# Substitutions in an antibody Fv against a Pseudomonas DUF3077 domain-containing protein

The target was a DUF3077 domain-containing protein from Pseudomonas: MTQYIPLNQNPKTVLFINPNAPFPDLHHCAVERLTAVKNLMACLSTTDLKDPDEKHLAHVAQAACLLLQDSCDVLEVMEVRLDKFRD

The starting antibody Fv was: VH: QVQLVQSGAEVKKPGASVKVSCKASGYFFFIRNLHWVRQAPGQGLEWMGWIKPFDGETNYAQKVQGRVTMTADTSTSTAYMDLRSLRSDDTAVYYCARGTLYFRLDVWGQGTTVTVSS VL: DIVMTQTPLSLSVTPGQPASISCKSSQSVVLSNGFTFLYWYLQKPGQPPQLLIYEASNRFSGVPDRFSGSGSGTDFTLKISRVEAEDVGIYYCMQAYDEPYTFGQGTKVEIK

Structure prediction before any mutation:
Amino acid sequence: MTQYIPLNQNPKTVLFINPNAPFPDLHHCAVERLTAVKNLMACLSTTDLKDPDEKHLAHVAQAACLLLQDSCDVLEVMEVRLDKFRD
Amino acid sequence: QVQLVQSGAEVKKPGASVKVSCKASGYFFFIRNLHWVRQAPGQGLEWMGWIKPFDGETNYAQKVQGRVTMTADTSTSTAYMDLRSLRSDDTAVYYCARGTLYFRLDVWGQGTTVTVSS
Amino acid sequence: DIVMTQTPLSLSVTPGQPASISCKSSQSVVLSNGFTFLYWYLQKPGQPPQLLIYEASNRFSGVPDRFSGSGSGTDFTLKISRVEAEDVGIYYCMQAYDEPYTFGQGTKVEIK
Repeated sequence: MTQYIPLNQNPKTVLFINPNAPFPDLHHCAVERLTAVKNLMACLSTTDLKDPDEKHLAHVAQAACLLLQDSCDVLEVMEVRLDKFRD
Repeated sequence: QVQLVQSGAEVKKPGASVKVSCKASGYFFFIRNLHWVRQAPGQGLEWMGWIKPFDGETNYAQKVQGRVTMTADTSTSTAYMDLRSLRSDDTAVYYCARGTLYFRLDVWGQGTTVTVSS
Repeated sequence: DIVMTQTPLSLSVTPGQPASISCKSSQSVVLSNGFTFLYWYLQKPGQPPQLLIYEASNRFSGVPDRFSGSGSGTDFTLKISRVEAEDVGIYYCMQAYDEPYTFGQGTKVEIK
């Protein structure tokens, strides 16, 4: 039985990480989310934002944080697997 | 290097409030839950709850629900635990600890002694 | 709340000898997929707790291999194959399966 890891330190979450996924798949998942955040921030930094709605910026920040949380969780899975292989 | 550095010891009278700070460095403070755990003299560890610094969402242990407020200032990477209506049995060392996916409470602050006496 | 019960509560060990600590939970701390929310901590005198074992059996980074964890469901064990002077302190198990997170009462390990 695969020991899927619940996201967000919450056993009641409906989202899980497959810790036994191939390294390239884990890596792609993390990089894809990091790249999405990077591209979003680059777009915002070059956009002429005049009088932006405070709620819209908060929603963008929330989306970025969710993507970063997921990326960091996937990277932690990769780090744990790498430590086990080095031992 | 991940560090959690807490504010100094406090002496309070029953009925007062205390606010303990926990300054984080060396990681993305923003996206990891920060937990508070206390330890009465000569006793075991008691989990008090957590805060999600990004949006301020909290979850408190029932025993302290209604008396505790946890906050975070993301601009200074500092979390705060405010405990009100202090009683003598709130005398304890208060710890902050970082929450992670696999390790849960992996990095702990040095602890803040709060003494409640008349 | 999930109650965590440790035995023994105190342990005096001759240096170099093994030690074993039991932790029992009042209900399973294991998800249906096998993920185990059981953790072991050491609190050395005058220090905050430090993580030793995560997910019941995995040593945290920097923890000597004389420490090992085992068990499943509701019954868990921490073993120290050869107790050293630096291992003195209070050992706690913790569950993170359900909130509130709860700790065992602690096991004080000392050298005799």

Numbering runs sequentially along each chain rather than by an antibody scheme. Nothing here was measured; every structure and outcome is a computed prediction.

The site had two parts. The target's N-terminal loop offered nonpolar surface at Ile5, Pro6 and Pro11, along with Gln9 and exposed backbone for hydrogen bonding. Beside it, a helix presented Cys65, Leu68, Cys72, Val77 and Val80 around the acidic Asp73, Glu76 and Glu79. In the starting design, CDR-H1 lay along the helix, CDR-L1 met the loop, and CDR-H3 reached both.

## Heavy threonine 100 to isoleucine, light asparagine 33 to histidine, light glycine 34 to leucine

This variant ranked far worse than the starting baseline. Heavy Thr100 had hydrogen-bonded to target Gln9 and Glu76, while light Asn33 and Gly34 had bonded to target Tyr4 and Gln3, respectively. The variant could not be placed reliably, so disruption of those bonds is only a possible cause.

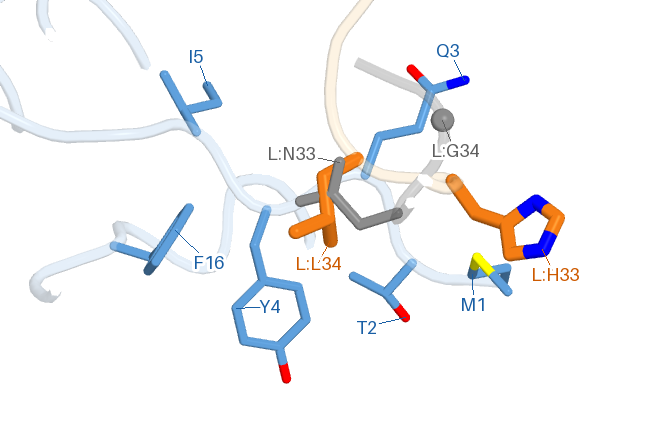
Light glycine 34 to leucine and asparagine 33 to histidine are laid onto the earlier pose near target Gln3 and Tyr4, with old side chains gray, new ones orange and target residues blue. Only one of the repeated predictions is pictured each time, with dashes for its possible hydrogen bonds; the text follows the consensus of the predictions, so the two can differ.

## Heavy arginine 32 to lysine, heavy leucine 101 to glycine

The pair was predicted to impair binding severely, and no trustworthy pose emerged. Heavy Arg32 had formed salt bridges with target Asp73 and Glu76, and heavy Leu101 had rested against target Ile5 and Asp73. Lysine keeps the charge but offers fewer hydrogen bonds, while glycine would probably leave a cavity.

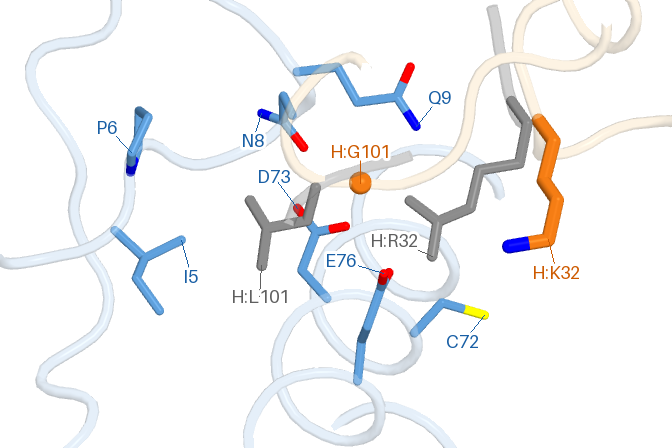
Heavy leucine 101 to glycine and arginine 32 to lysine are shown with target Ile5, Asp73 and Glu76.

## Heavy phenylalanine 54 to methionine, heavy phenylalanine 103 to tyrosine, light asparagine 58 to aspartate

These substitutions were expected to enhance affinity, and all three entered the baseline. Heavy Phe103 had faced the helix at target Glu76 and Val80. Tyrosine instead lay along the target loop from Ile5 to Pro11 and hydrogen-bonded to the backbone of Pro6 and Asn10, a setting that suits a ring with a polar tip.

Light Asp58 gained a salt bridge with target Lys84. Heavy Met54 kept target Cys65 but gave up Ala61 and Gln62. This variant alone could not show which change mattered most.

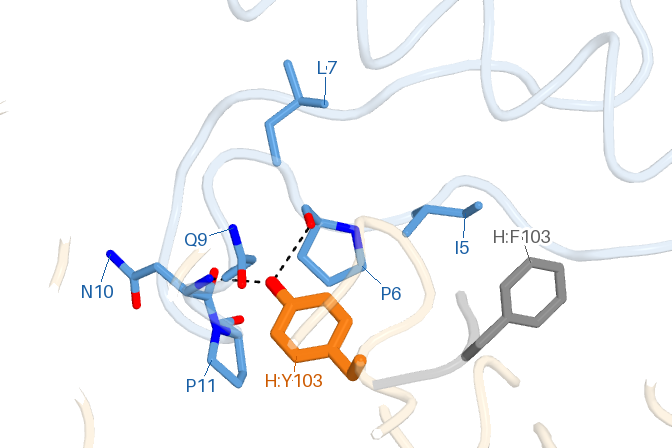
Heavy phenylalanine 103 to tyrosine is shown near target Pro6, Asn10 and Pro11, with the old binder laid onto the new pose.

## Heavy phenylalanine 28 to isoleucine, heavy tyrosine 102 to aspartate

This variant was expected to be a much weaker binder and had no dependable pose. Heavy Phe28 had touched target Leu68, and heavy Tyr102 had covered target Ile5, Glu76 and Val80. Aspartate would plausibly lose that cover and bring a negative charge to an acidic helix.

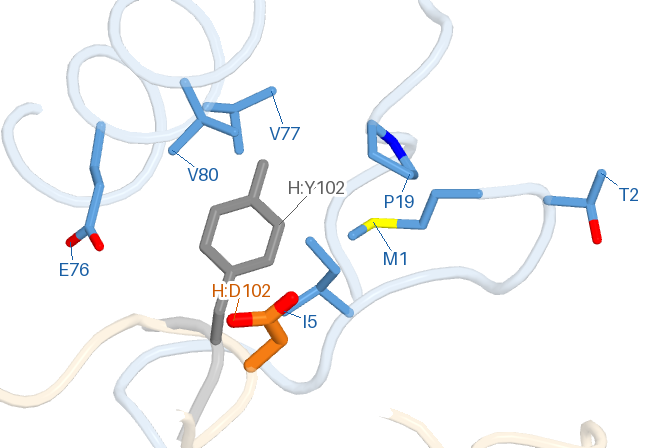
Heavy tyrosine 102 to aspartate appears with target Ile5, Glu76 and Val80.

## Heavy threonine 100 to histidine, heavy tyrosine 103 to methionine

The combination ranked worse. Heavy His100 hydrogen-bonded to target Glu76, which threonine only grazed in this baseline. Heavy Met103, however, lost all of tyrosine's loop contacts and merely brushed target Val80, a loss that may have outweighed the new bond.

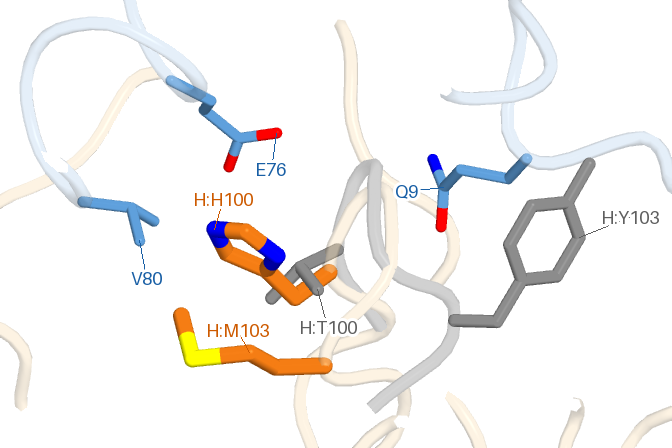
Heavy tyrosine 103 to methionine and threonine 100 to histidine are shown near target Gln9, Glu76 and Val80, with the old binder laid onto the new pose.

## Heavy phenylalanine 30 to tyrosine

Adding this hydroxyl was predicted to destabilize the complex. Heavy Phe30 had leaned on target Cys65, whereas tyrosine held no consistent contact. That nonpolar spot probably offered the hydroxyl no partner to replace water.

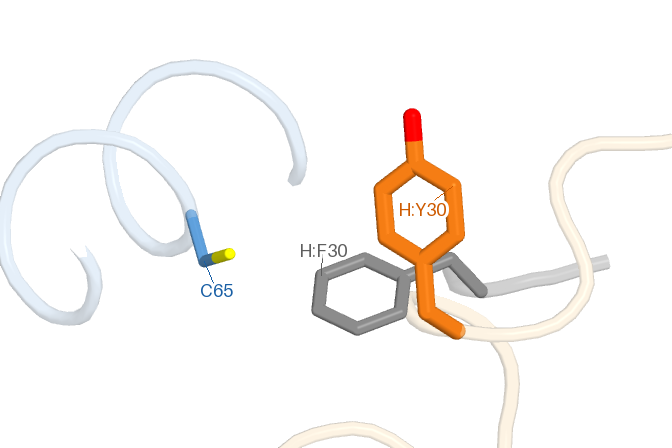
Heavy phenylalanine 30 to tyrosine is drawn beside target Cys65.

## Heavy leucine 101 to phenylalanine, heavy tyrosine 102 to asparagine

These changes were expected to reduce affinity. Heavy Phe101 kept target Ile5 but traded Ile17 and Asp73 for packing against Glu76, Val77 and Val80. Heavy Asn102 retained only target Ile5. The new ring seemed to take over tyrosine's patch while leaving part of leucine's uncovered.

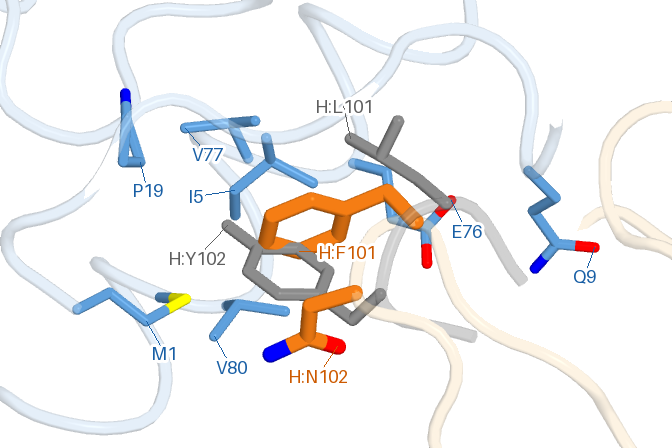
Heavy leucine 101 to phenylalanine and tyrosine 102 to asparagine appear with target Ile5, Glu76, Val77 and Val80.

## Light asparagine 33 to leucine, light glutamate 55 to glycine

The variant was predicted to be a weaker binder. Light Leu33 sat against target Tyr4 but could not reproduce asparagine's hydrogen bond to its backbone. Light Gly55 lost a marginal contact with target Thr2, and heavy Tyr103 lost its bond to target Pro6. A looser hold on the loop is a reasonable explanation.

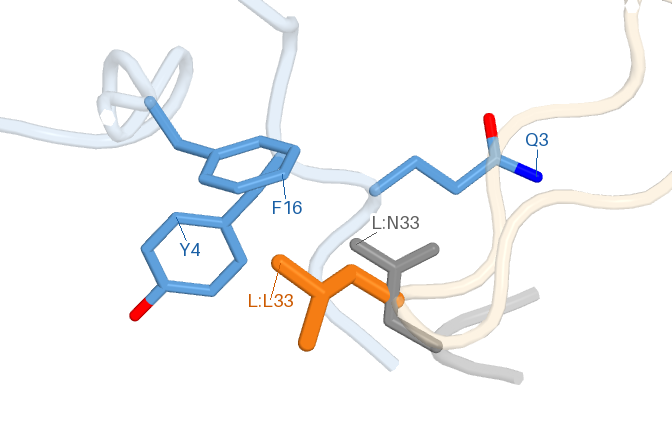
Light asparagine 33 to leucine is shown with target Gln3, Tyr4 and Phe16.

## Heavy leucine 101 to glycine, heavy tyrosine 102 to arginine

This pair ranked far worse and gave no reliable pose. Both original side chains had spanned target Ile5 and the helix. Arginine might complement the nearby acids, but charge apparently could not make up for removing so much nonpolar surface.

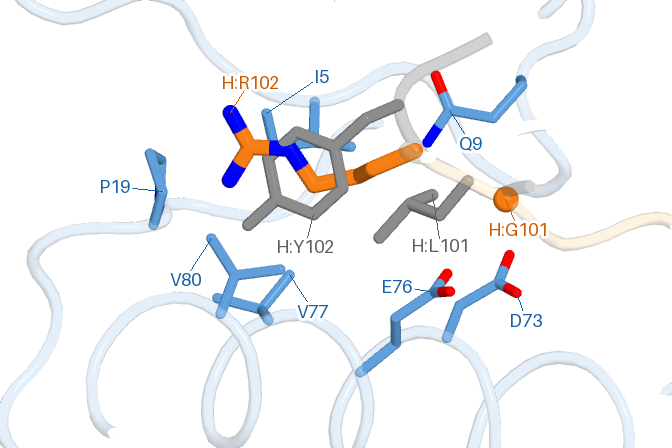
Heavy tyrosine 102 to arginine and leucine 101 to glycine are drawn with target Ile5, Asp73, Glu76 and Val80.

## Heavy threonine 100 to glycine

This substitution was predicted to improve binding and was carried forward. Threonine had only skimmed target Gln9 and Glu76, whereas heavy Gly100 hydrogen-bonded to Gln9 through its backbone. The heavy Ile31 backbone also gained a bond to that glutamine, and heavy Arg32 exchanged its salt bridge with target Asp73 for one with Glu79. Removing the branched side chain probably let the two heavy loops settle around target Gln9.

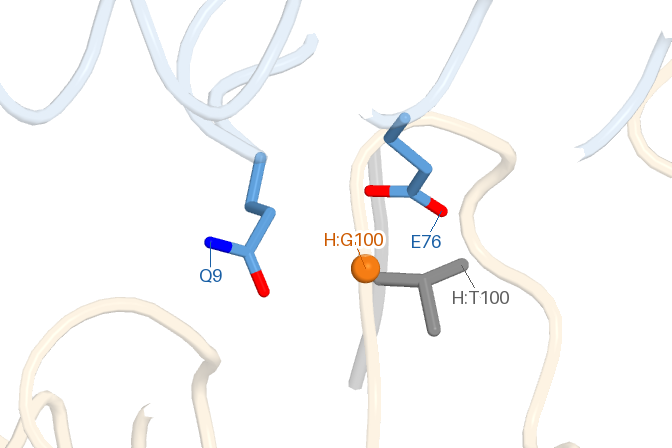
Heavy threonine 100 to glycine is shown with target Gln9 and Glu76.

## Heavy glycine 99 to glutamate

Glutamate here was predicted to destabilize the complex greatly. Its backbone bonded to target Gln9, which glycine had scarcely reached, but heavy Ile31 lost its own bond to Gln9 and its contact with target Leu68. Heavy Asp106 also ended up close to target Glu76. Crowding and repulsion between acids may both have contributed.

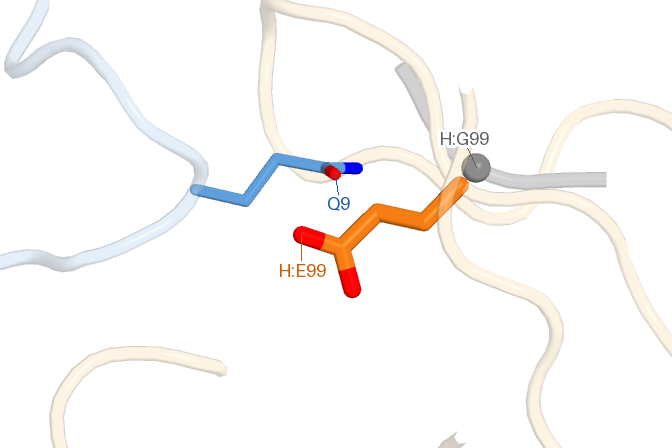
Heavy glycine 99 to glutamate appears beside target Gln9.

## Heavy aspartate 55 to asparagine, light tyrosine 101 to arginine

This variant ranked better and became the baseline. Neither position held a steady contact with the target before or after, so contacts do not explain the gain. Both substitutions made the Fv more positive, which might suit the acidic helix, but that is speculation.

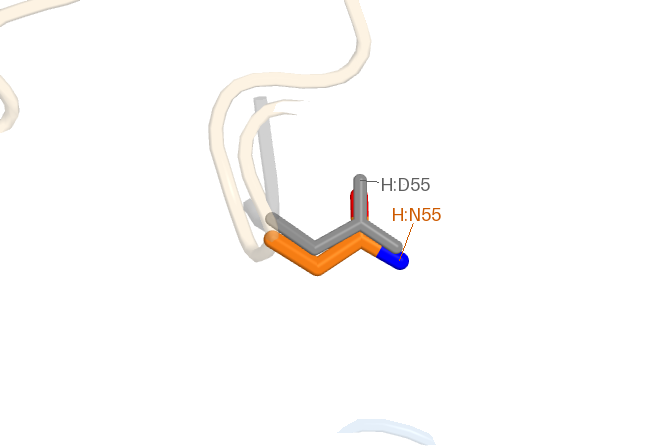
Heavy aspartate 55 to asparagine is shown with no target residue near enough to draw.

## Light aspartate 58 to asparagine

This reversion left predicted binding about unchanged, and the baseline kept aspartate. The salt bridge to target Lys84 disappeared, while light Glu55 gained a hydrogen bond to target Thr2. Either the bridge was worth little or the new bond offset its loss.

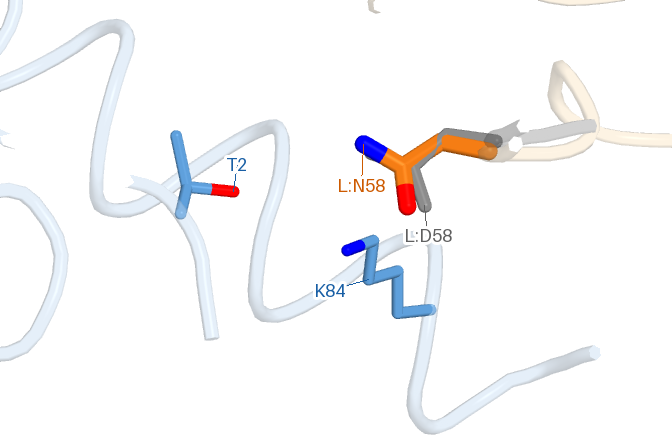
Light aspartate 58 to asparagine is drawn with target Thr2 and Lys84.

## Heavy asparagine 33 to aspartate, heavy tyrosine 103 to phenylalanine

Together these were predicted to impair binding. Heavy Asp33 kept asparagine's contacts with target Gln9. Heavy Phe103 stayed on the loop but lost target Ile5 and the hydrogen bonds to the Pro6 and Asn10 backbone. That points to the missing hydroxyl, although the added negative charge could also have been costly.

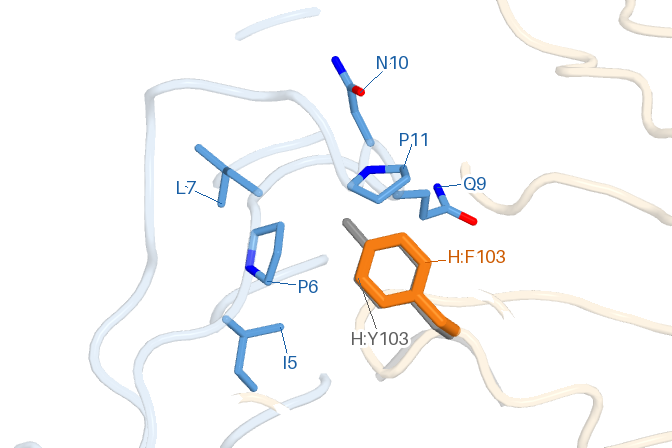
Heavy tyrosine 103 to phenylalanine appears with target Ile5, Pro6, Asn10 and Pro11.

## Heavy phenylalanine 28 to isoleucine, heavy glycine 100 to arginine

The result was expected to be a weaker binder. Heavy Arg100 formed salt bridges with target Glu76 and Glu79, but both it and heavy Ile31 lacked the earlier backbone bonds to target Gln9. Heavy Ile31 also lost packing against target Leu68 and Gln69, and heavy Ile28 hardly reached target Cys72, where phenylalanine had rested. The new charge pairs apparently did not repay the poorer fit.

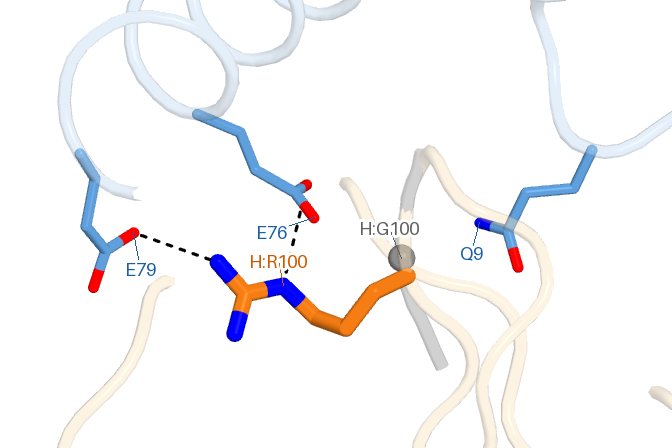
Heavy glycine 100 to arginine is shown with target Gln9, Glu76 and Glu79.

## Heavy leucine 101 to tyrosine, light phenylalanine 35 to valine

This pair was expected to reduce affinity sharply, and no credible pose was found. Heavy Leu101 had nestled among target Ile5, Leu7, Ile17, Asp73 and Glu76, where tyrosine may be too bulky. Light Phe35 had covered target Thr2 and Ile5, which valine may be too short to reach.

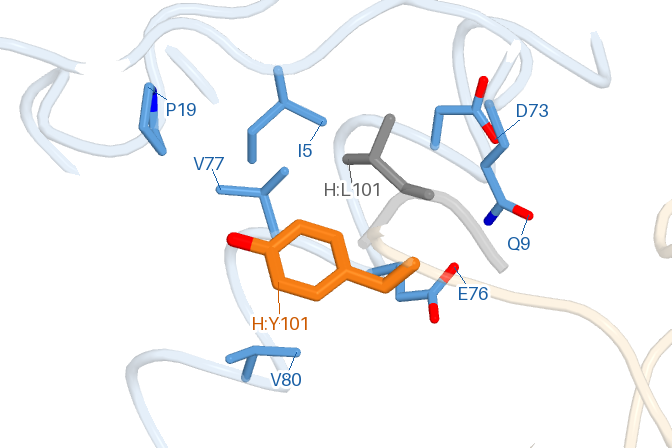
Heavy leucine 101 to tyrosine is drawn with target Ile5, Asp73 and Glu76.

## Heavy arginine 32 to glutamine, heavy glycine 99 to alanine, heavy tyrosine 102 to isoleucine

The variant ranked far worse. Neutral heavy Gln32 lost the salt bridges to target Glu76 and Glu79, and heavy Ile102 kept target Ile5 but left the helix. Heavy Ala99, like glycine, only grazed target Gln9, yet heavy Ile31 and Asn33 lost their backbone bonds to it. Any of these losses could have mattered.

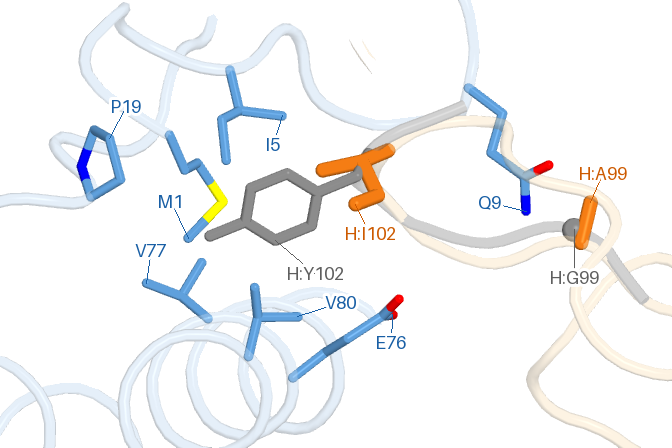
Heavy tyrosine 102 to isoleucine and glycine 99 to alanine appear with target Ile5, Gln9, Glu76 and Val80.

## Heavy isoleucine 31 to valine, light phenylalanine 35 to isoleucine

These smaller side chains were predicted to destabilize the complex. Heavy Val31 still met target Cys72 and added a backbone bond to Gln69, but no longer packed against Leu68 or Gln69. Light Ile35 shifted from target Thr2 and Ile5 to Gln3 and Tyr4. Reduced hydrophobic contact is a likely cause.

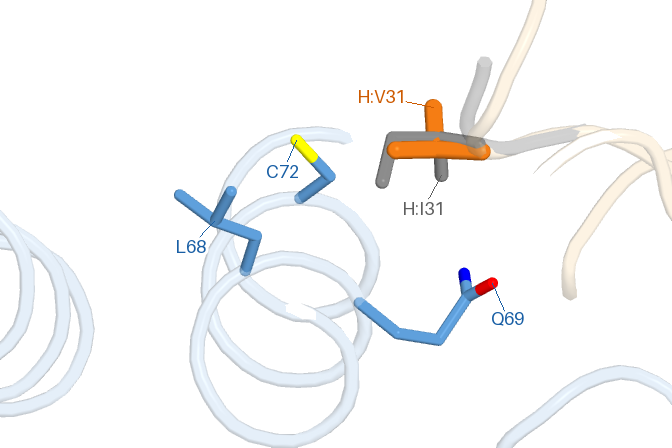
Heavy isoleucine 31 to valine is shown with target Leu68, Gln69 and Cys72.

## The best design

The best design was the baseline reached with heavy aspartate 55 to asparagine and light tyrosine 101 to arginine. It also carried heavy Met54, Gly100 and Tyr103 and light Asp58. It ranked far better than the start, and its interface was predicted with confidence.

Its sequence was: VH: QVQLVQSGAEVKKPGASVKVSCKASGYFFFIRNLHWVRQAPGQGLEWMGWIKPMNGETNYAQKVQGRVTMTADTSTSTAYMDLRSLRSDDTAVYYCARGGLYYRLDVWGQGTTVTVSS VL: DIVMTQTPLSLSVTPGQPASISCKSSQSVVLSNGFTFLYWYLQKPGQPPQLLIYEASDRFSGVPDRFSGSGSGTDFTLKISRVEAEDVGIYYCMQAYDEPRTFGQGTKVEIK

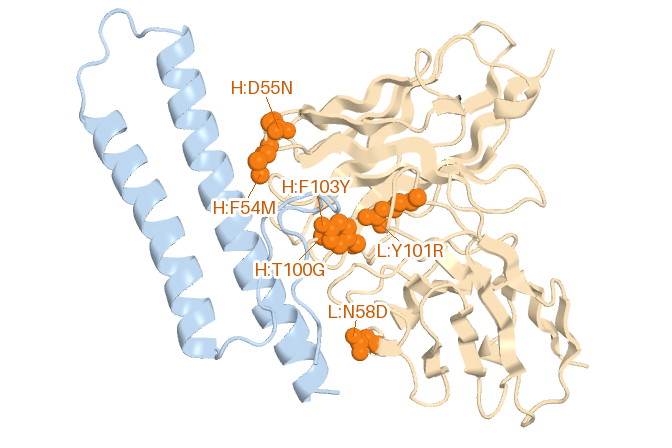
The whole final complex shows the target in pale blue and the binder in pale orange, with side chains that differ from the start as orange spheres.

## What this target wants from a binder

The predictions favored a CDR-H3 that holds the target's loop and helix together. Heavy Leu101 and Tyr102 supplied an aliphatic side chain and an aromatic ring spanning both, while heavy Tyr103 added packing and hydrogen bonds along the loop. Glycines at heavy 99 and 100 appeared to leave room for backbone bonds to target Gln9. Single substitutions supported the glycines, whereas the evidence for heavy 101 to 103 came from combined changes.

Around that core, the favored design kept hydrophobic heavy Phe28, Phe30 and Ile31 on the helix, with positive heavy Arg32 facing target Glu76 and Glu79. Polar light Asn33 and aromatic light Phe35 held the target's N-terminus. The salt bridge from light Asp58 looked dispensable.

The predictions argued against bulk at heavy 99 or 100, new acids in the heavy loops near target Gln9 and Glu76, a hydroxyl at heavy 30, and shrinking the central packing residues. New salt bridges or hydrogen bonds did not rescue variants that gave up core packing or their hold on the target loop.